User: The target is a DNA-binding Lrp family transcriptional regulator from Pseudomonadota: MEETGVIQGYTATLDRRQVGLGVLAFIRVKIDSHSEAEAEKFSHDVLKLSEVVACYSIAGDADFLLQVVAADLDSYADFAMAVVRRLPRIKEMQTTFVLKEIKAFKGFPLDVEQR
The starting minibinder is: NSAVEAVEAYIEELAESTSDPDQRELYRLILESLRDEKKSAKDEEDQARLARKILFLLALTNGFKFN

Folding the sequences together gives this model.
């Protein structure tokens, strides 16, 4: 399993509230980019942001979807302002705060019906 | 009439006027954060910074465009 790359590593699943991360949010970002190189630079810079626990290139009106954690709303605002300053060519940005986690991600299933 | 008090009143009005219970809960959470941080604001500069920060959060929830 590890030699085939199916298992890419090991981690513990943490309760984010018990570790002091009271805010979970998603950010939709549209960049003013007309080249693959500019999109790759955005992606590379996002990898440096510890508050971003996931980042996806998405279809539709926005270019990227970021999953972000922060201690509180004040810390989140500071992070979002830093994103605007550090990441070039952001054209639009929208935050959606999570009010309740109905079903939290706990890893990929092994025996779910495919398709 | 400080900038923080003006922003607080604005968010109170948004919370009272919305019919969406999830949106109302979000406004209440933002108000709680503002009121908590207001207790720690030492002077007018701190209060102005807090007001701008909260207005930025509100703008982000509606979608913020940069030019």
């Amino acid at each position: 399993m590890e030699e085939t790359g199916v298992i890419q590593g090991y981690t513990a699943t943490l309760d984010r509230r018990q570790v002091g991360l009271g805010v979970l949010a998603f950010i939709r970002v549209k960049i003013d980019s007309h080249s693959e190189a500019e999109a790759e630079k955005f992606s590379h810079d996002v990898l440096k942001l510890s508050e971003v626990v996931a980042c996806y290139s998405i279809a539709g009106d926005a270019d990227f979807l970021l999953q972000v954690v922060a201690a509180d709303l004040d810390s989140y605002a500071d992070f979002a302002m830093a994103v605007v300053r550090r990441l070039p060519r952001i054209k639009e940005m929208q935050t959606t705060f999570v009010l309740k986690e109905i079903k939290a991600f706990k890893g990929f299933p092994l025996d779910v019906e495919q398709r | 009439n400080s900038a923080v008090e003006a922003v607080e009143a604005y968010i109170e009005e948004l919370a009272e006027s919305t019919s969406d219970p999830d949106q109302r809960e979000l406004y209440r959470l933002i108000l709680e954060s503002l009121r908590d941080e207001k207790k720690s604001a030492k002077d007018e500069e701190d209060q102005a910074r807090l007001a701008r920060k909260i207005l930025f959060l509100l703008a982000l929830t509606n979608g913020f465009k940069f030019n």
Where do they meet?

Advisor: The binder's second and third helices and its tail loop cover the target's helical stretch from L73 to V84 and its strand region from I90 to L99. Residues numbered above 67 here always belong to the target, and the others to the binder. All structures and binding effects are computed and would need confirming by experiment.

User: The first step makes L29->I in helix 2 and K53->Y in helix 3. L29 grazes L73 and L99, while K53 touches A77 and forms salt bridges with D74 and D78. Should I expect binding to stay intact, or change?

Advisor: Expect a change, much for the worse. No reliable pose emerges. Losing the salt bridges is a plausible cause, though neither mutation is tested alone.

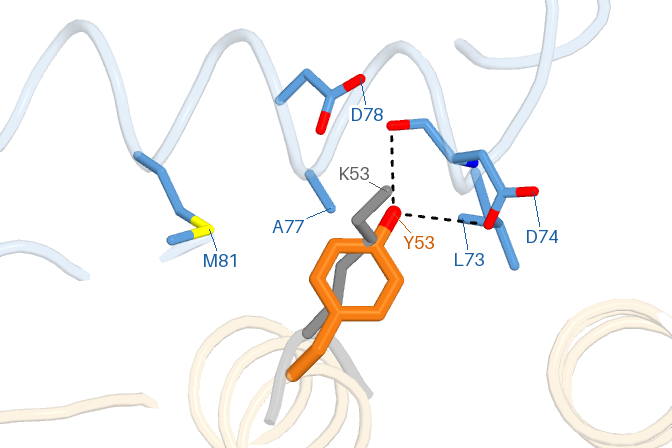
K53->Y near target D74 and D78, with the old side chain gray, the new one orange and target residues blue. These views use one predicted model apiece and draw its polar contacts as dashes; the text goes by what most predictions agree on, which may be fewer bonds.

User: Next come L29->M and I30->V, where I30 only brushes L73. Is this a poorer predicted binder than the start?

Advisor: No, an equivalent one. Both residues keep their faint contacts, so these conservative swaps probably matter little. Neither is kept.

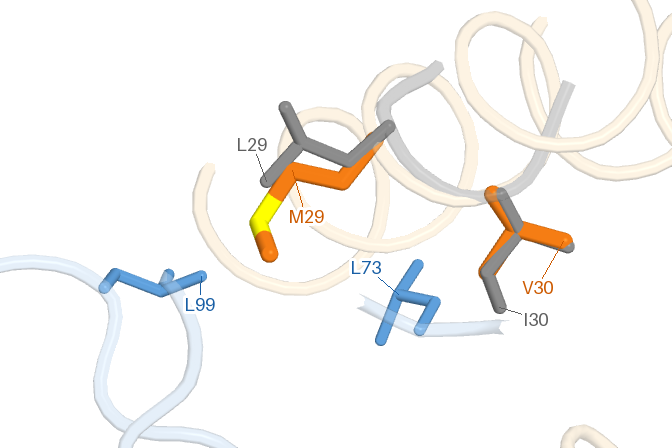
L29->M and I30->V beside target L73 and L99.

User: F56->V changes a helix 3 ring lying against A80 and M81. F66->Q changes a tail ring against V84, I90, K91 and E92. Predicted binding stays about equal: true or false?

Advisor: False; it is predicted to be far worse, with no dependable placement. Removing both rings probably costs too much nonpolar contact.

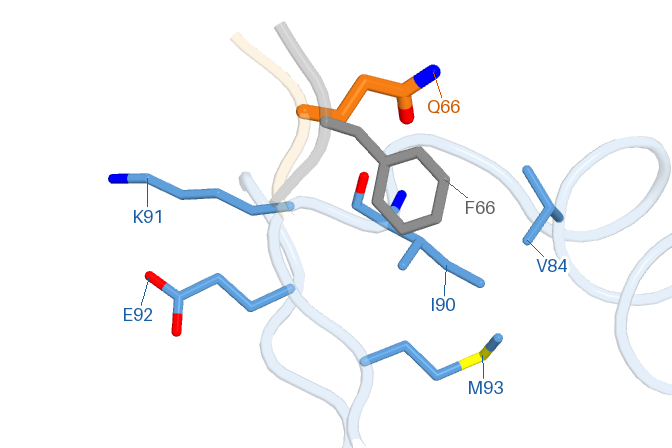
F66->Q near target V84, I90 and K91.

User: V4->E alters a helix 1 residue with no steady target contact. Should I expect binding to survive intact?

Advisor: No, expect it to worsen greatly. The pose becomes uncertain, which interface contacts don't explain. Glutamate might disturb the binder's own fold.

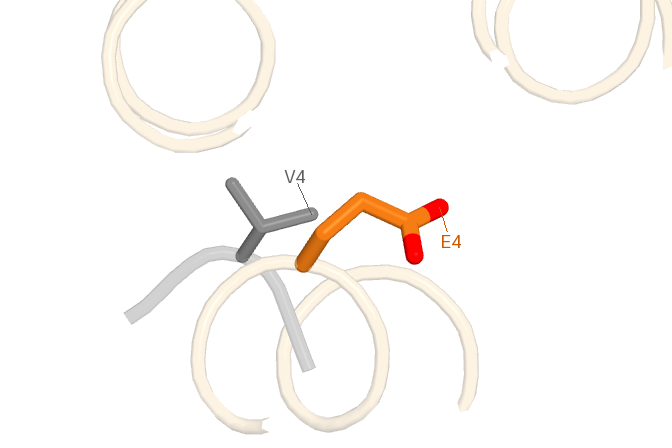
V4->E, with no target residue close enough to draw.

User: L26->W replaces a helix 2 leucine resting on F97, and F56->Y alters the ring on A80 and M81. Is predicted binding poorer?

Advisor: Yes, far poorer, and the complex has no convincing geometry. Either larger side chain could crowd the interface.

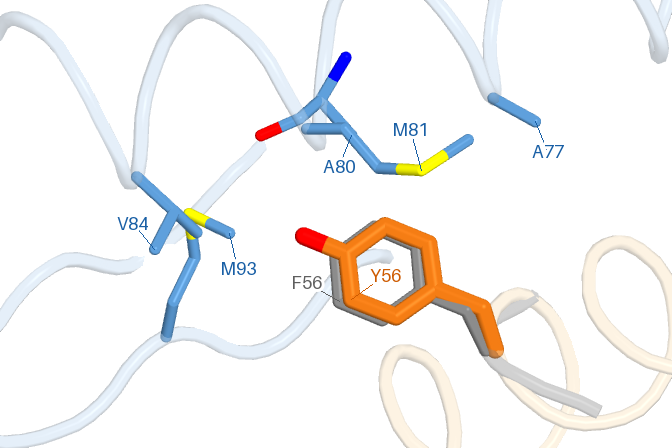
F56->Y near target A80, M81 and V84.

User: Take F56->Y alone. My claim is that it matches the start in predicted binding. True or false?

Advisor: False; the prediction is far worse, again without a reliable pose. One added hydroxyl is enough, perhaps because this nonpolar patch offers it little room or no hydrogen-bond partner.

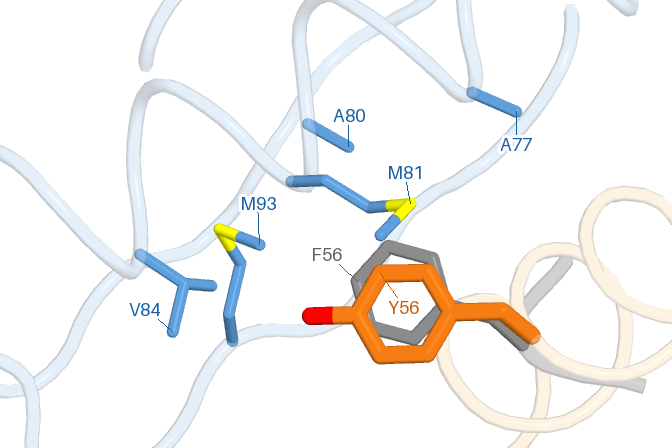
F56->Y among target A77, A80, M81 and M93.

User: Now L60->G, F64->Y and K65->R. L60 in helix 3 touches M93 and makes a backbone hydrogen bond with T95. In the tail, F64 bonds likewise with M93, and K65 touches E92. Should I expect a change in binding?

Advisor: Yes, a large predicted loss, with no trustworthy pose. Glycine removes packing and may loosen the helix, but the three effects can't be separated.

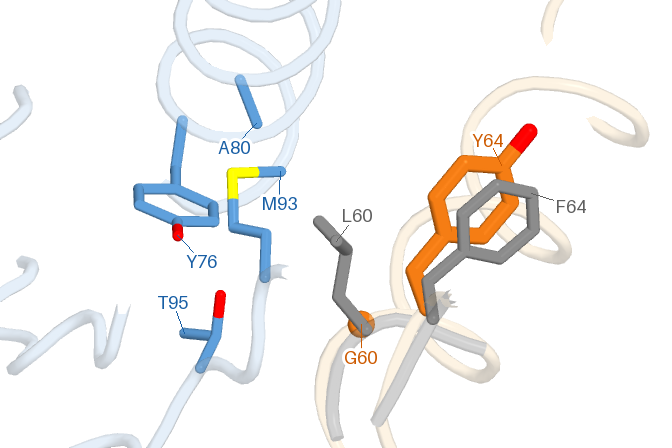
L60->G and F64->Y near target M93 and T95.

User: What about F66->Q alone, removing the ring from V84 and I90? Is that a poorer predicted binder?

Advisor: No, an equivalent one, so the start stays. Q66 retains the backbone bond with K91 and adds a hydrogen bond to the I90 backbone, while F64 reaches V84, possibly compensating. This points to F56->V as the likelier problem in the earlier pair.

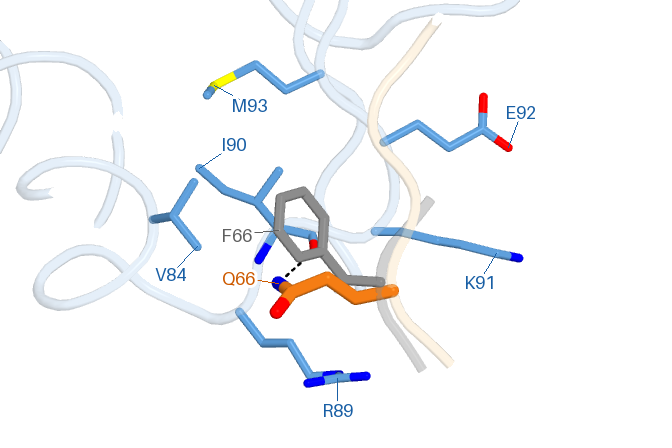
F66->Q beside target V84, I90 and K91.

User: E37->K replaces a helix 2 acid lying against the acidic D74, and N62->Q changes a helix 3 residue skimming Q94. Predicted binding is about equal: true or false?

Advisor: False; the variant is predicted to bind better and becomes the best design so far. K37 still touches D74, and Q62 still skims Q94. Relief of charge repulsion is the likely reason, although E37->K isn't isolated.

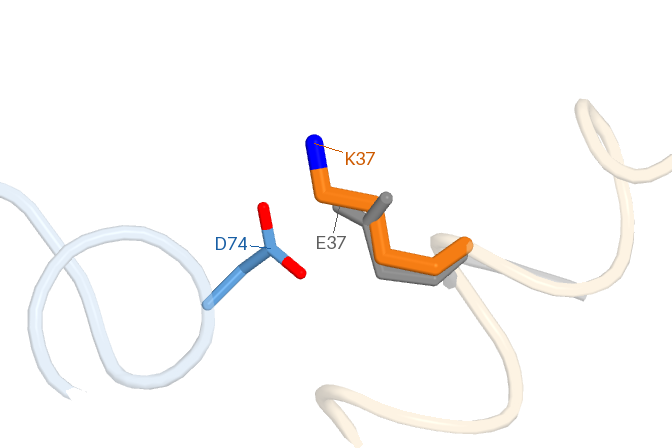
E37->K beside target D74.

User: From that design, try K37->N and L57->S. K37 touches D74, and L57 in helix 3 sits against L73, Y76 and F97. Should I expect binding to hold, or change?

Advisor: Expect a steep decline. N37 still meets D74, but S57 merely grazes A77. Serine is probably too small and polar for that hydrophobic cluster.

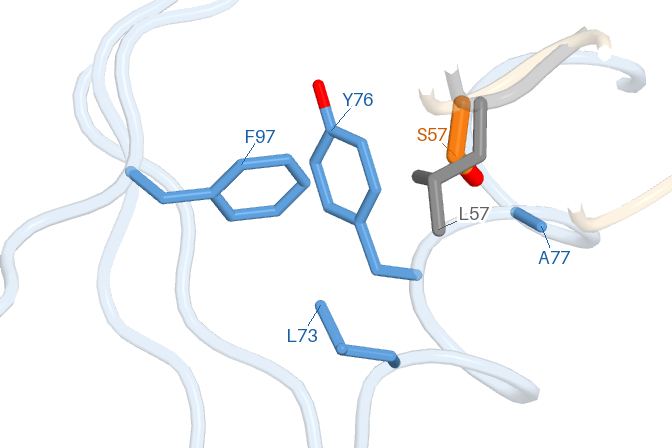
L57->S near target L73, Y76 and F97.

User: T61->W, Q62->Y and F64->E span the end of helix 3 and the tail. T61 rests on F97, Q62 skims Q94, and F64 pairs with the M93 backbone. Is predicted binding poorer?

Advisor: Yes, much poorer, with no credible pose. Added bulk or a charge near nonpolar residues could be responsible.

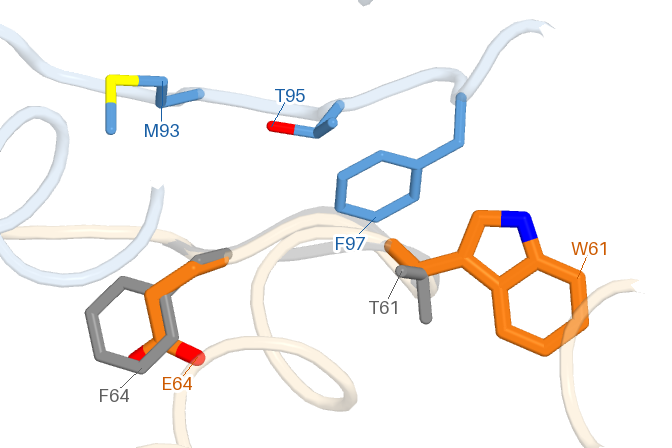
T61->W and F64->E near target M93, T95 and F97.

User: Q62->I changes the residue skimming Q94, and F66->L the ring now covering V84 and I90 through M93. Predicted binding matches the best design so far: true or false?

Advisor: False; it is predicted to be worse. I62 gains a backbone hydrogen bond to Q94, but L66 packs against only V84 and I90. L57 loses Y76, and L60 trades M93 for A80. The lost packing may outweigh the gains.

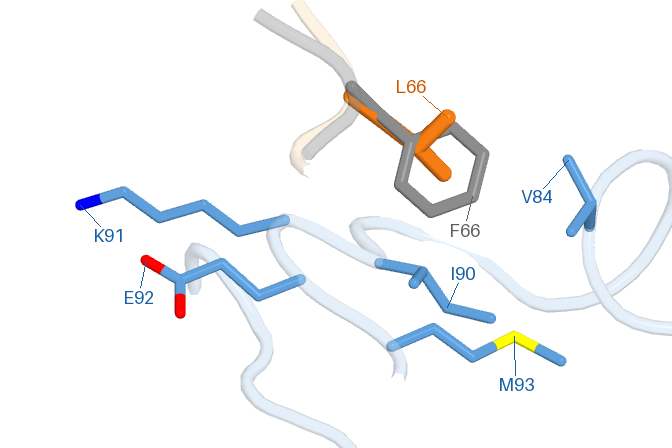
F66->L near target V84, I90 and M93.

User: Combine L29->F, at the faint contact with L73 and L99, with F56->Y and F66->L, at the rings over A80 and V84. Should I expect binding to change?

Advisor: Yes, expect it to get far worse. F29 gains contact with L73, F97 and L99, and Y56 stays on A80 and M81, but D22 loses L99, L57 loses F97 and L60 loses M93. F56->Y is a suspect, given its effect alone.

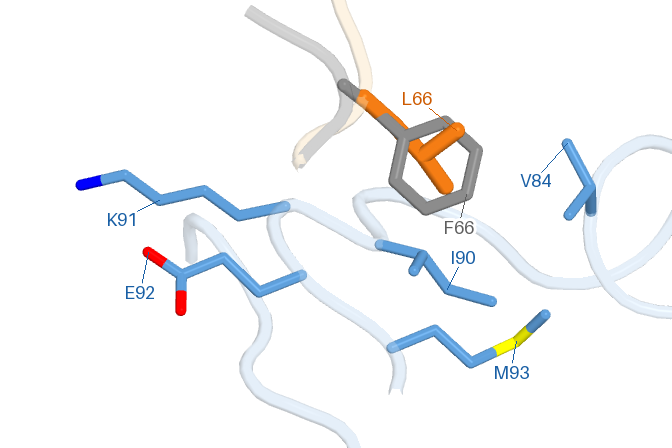
F66->L beside target V84, I90 and E92.

User: L26->R and L57->Y replace two leucines touching F97, with L57 also against L73 and Y76. Is this a poorer predicted binder?

Advisor: Yes, by a wide margin, and its placement is uncertain. A charge and a bulky polar ring may both fit this nonpolar surface badly.

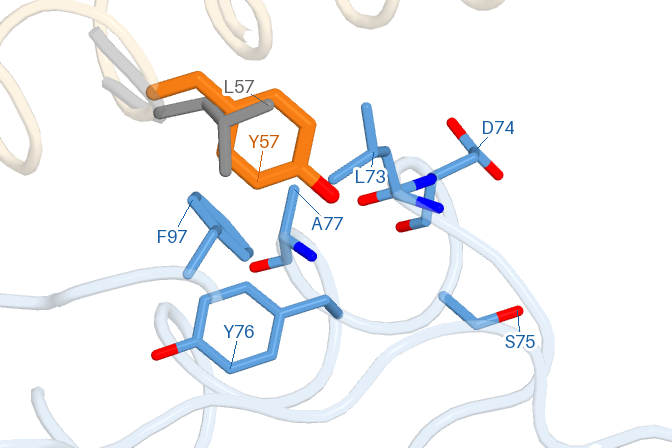
L57->Y laid onto the earlier design's pose, near target L73, Y76 and F97.

User: L29->R replaces the leucine grazing L73 and L99. Predicted binding stays about equal: true or false?

Advisor: False; it is predicted to improve, and R29 joins K37 and Q62 in the best design so far. Arginine lies against L99 and hydrogen-bonds to its backbone. Its long chain and polar tip probably reach a partner that leucine and methionine cannot use.

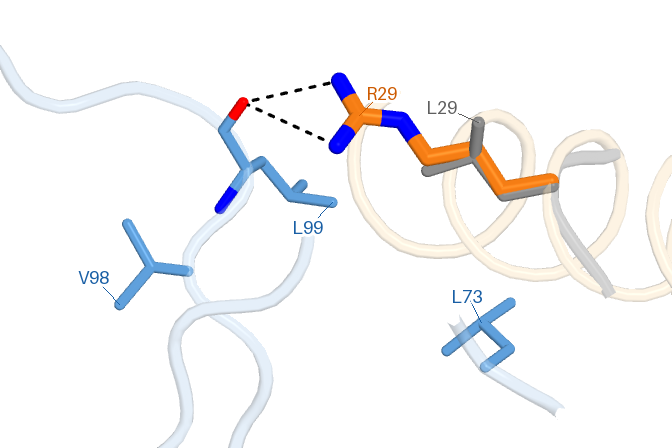
L29->R near target L73, V98 and L99.

User: Next are R29->G, K37->S and L60->K. R29 bonds to L99, K37 now forms a salt bridge with D74, and L60 meets M93 and T95. Should I expect binding to stay intact?

Advisor: No, expect a large loss. No dependable pose remains, plausibly because two polar contacts disappear while a charge enters a hydrophobic spot.

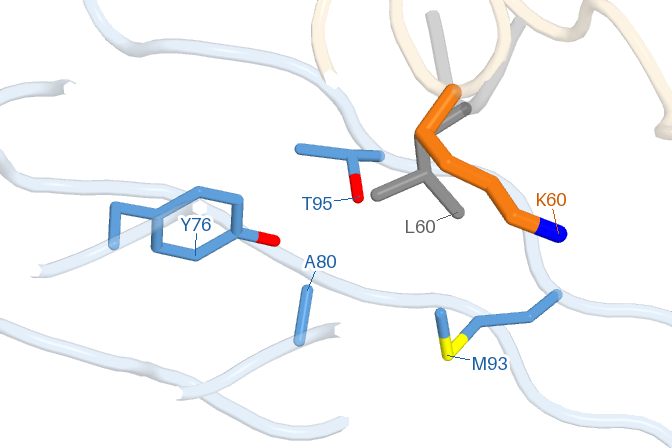
L60->K near target Y76, A80 and M93.

User: L26->I alters the contact with F97, and F66->Y the ring across V84 and I90 through M93. Is predicted binding poorer?

Advisor: Yes, poorer. I26 keeps F97 and adds L99, and F56 gains V84, but Y66 loses E92 and M93. The cause is unclear, since glutamine at 66 shed packing without a predicted penalty.

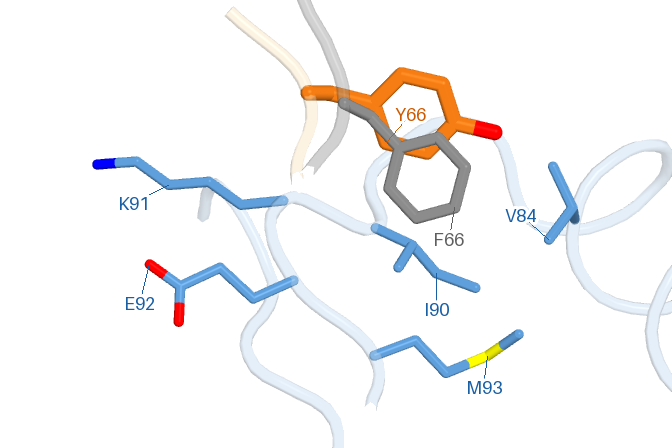
F66->Y near target V84, I90 and K91.

User: L26->V shortens the side chain on F97, F64->Y changes the residue paired with M93, and F66->P replaces the tail ring whose backbone bonds to K91. Predicted binding is about equal: true or false?

Advisor: False; the variant is predicted to bind better, and all three mutations are kept. V26 only brushes F97 and L99. Y64 keeps its backbone bond and gains V84, P66 touches V84 and I90 without the K91 bond, and L60 gains A80. Proline may stiffen the tail while Y64 covers V84, but no single mutation can take the credit.

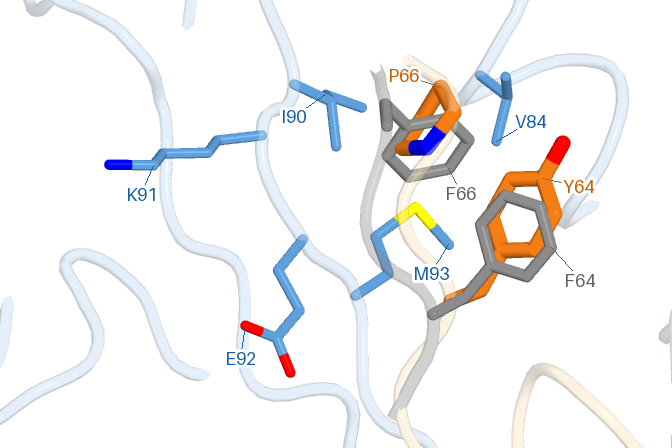
F66->P and F64->Y near target V84, I90 and M93.

User: Which design is best overall?

Advisor: The one carrying L26->V, L29->R, E37->K, N62->Q, F64->Y and F66->P. It has a confidently modelled interface and is predicted to bind far better than the start: NSAVEAVEAYIEELAESTSDPDQREVYRRILESLRDKKKSAKDEEDQARLARKILFLLALTQGYKPN

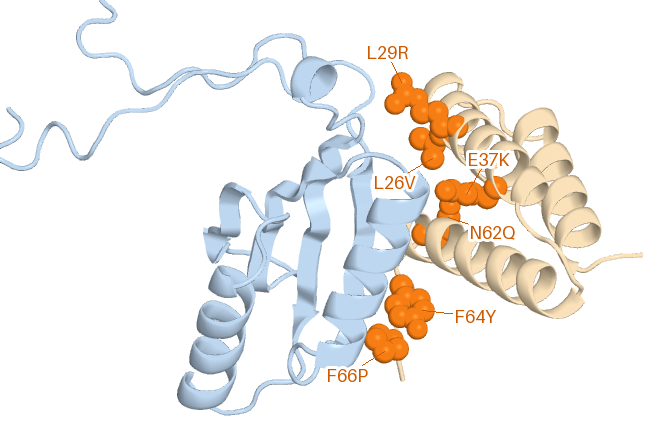
The final complex, with the target pale blue, the binder pale orange and mutated side chains as orange spheres.

User: What does this target want from a binder?

Advisor: The predictions favor a nonpolar core on helix 3: F56 against A80 and M81, L57 against L73 and A77, and L60 against A80, with the small T61 on F97. Around it they favor positive side chains, with K37 and K53 facing the D74 and D78 patch and R29 reaching the L99 backbone. Backbone bonds from binder positions 60 and 64 hold the target strand at T95 and M93, while position 66 can do without an aromatic ring.

They disfavor tyrosine at 56 and glutamate at 4, even though the latter lies away from the interface. With less certainty, because those mutations come in groups, they also argue against an acid facing D74, losing the lysine at 53, and replacing the core leucines with tiny, polar or bulky residues.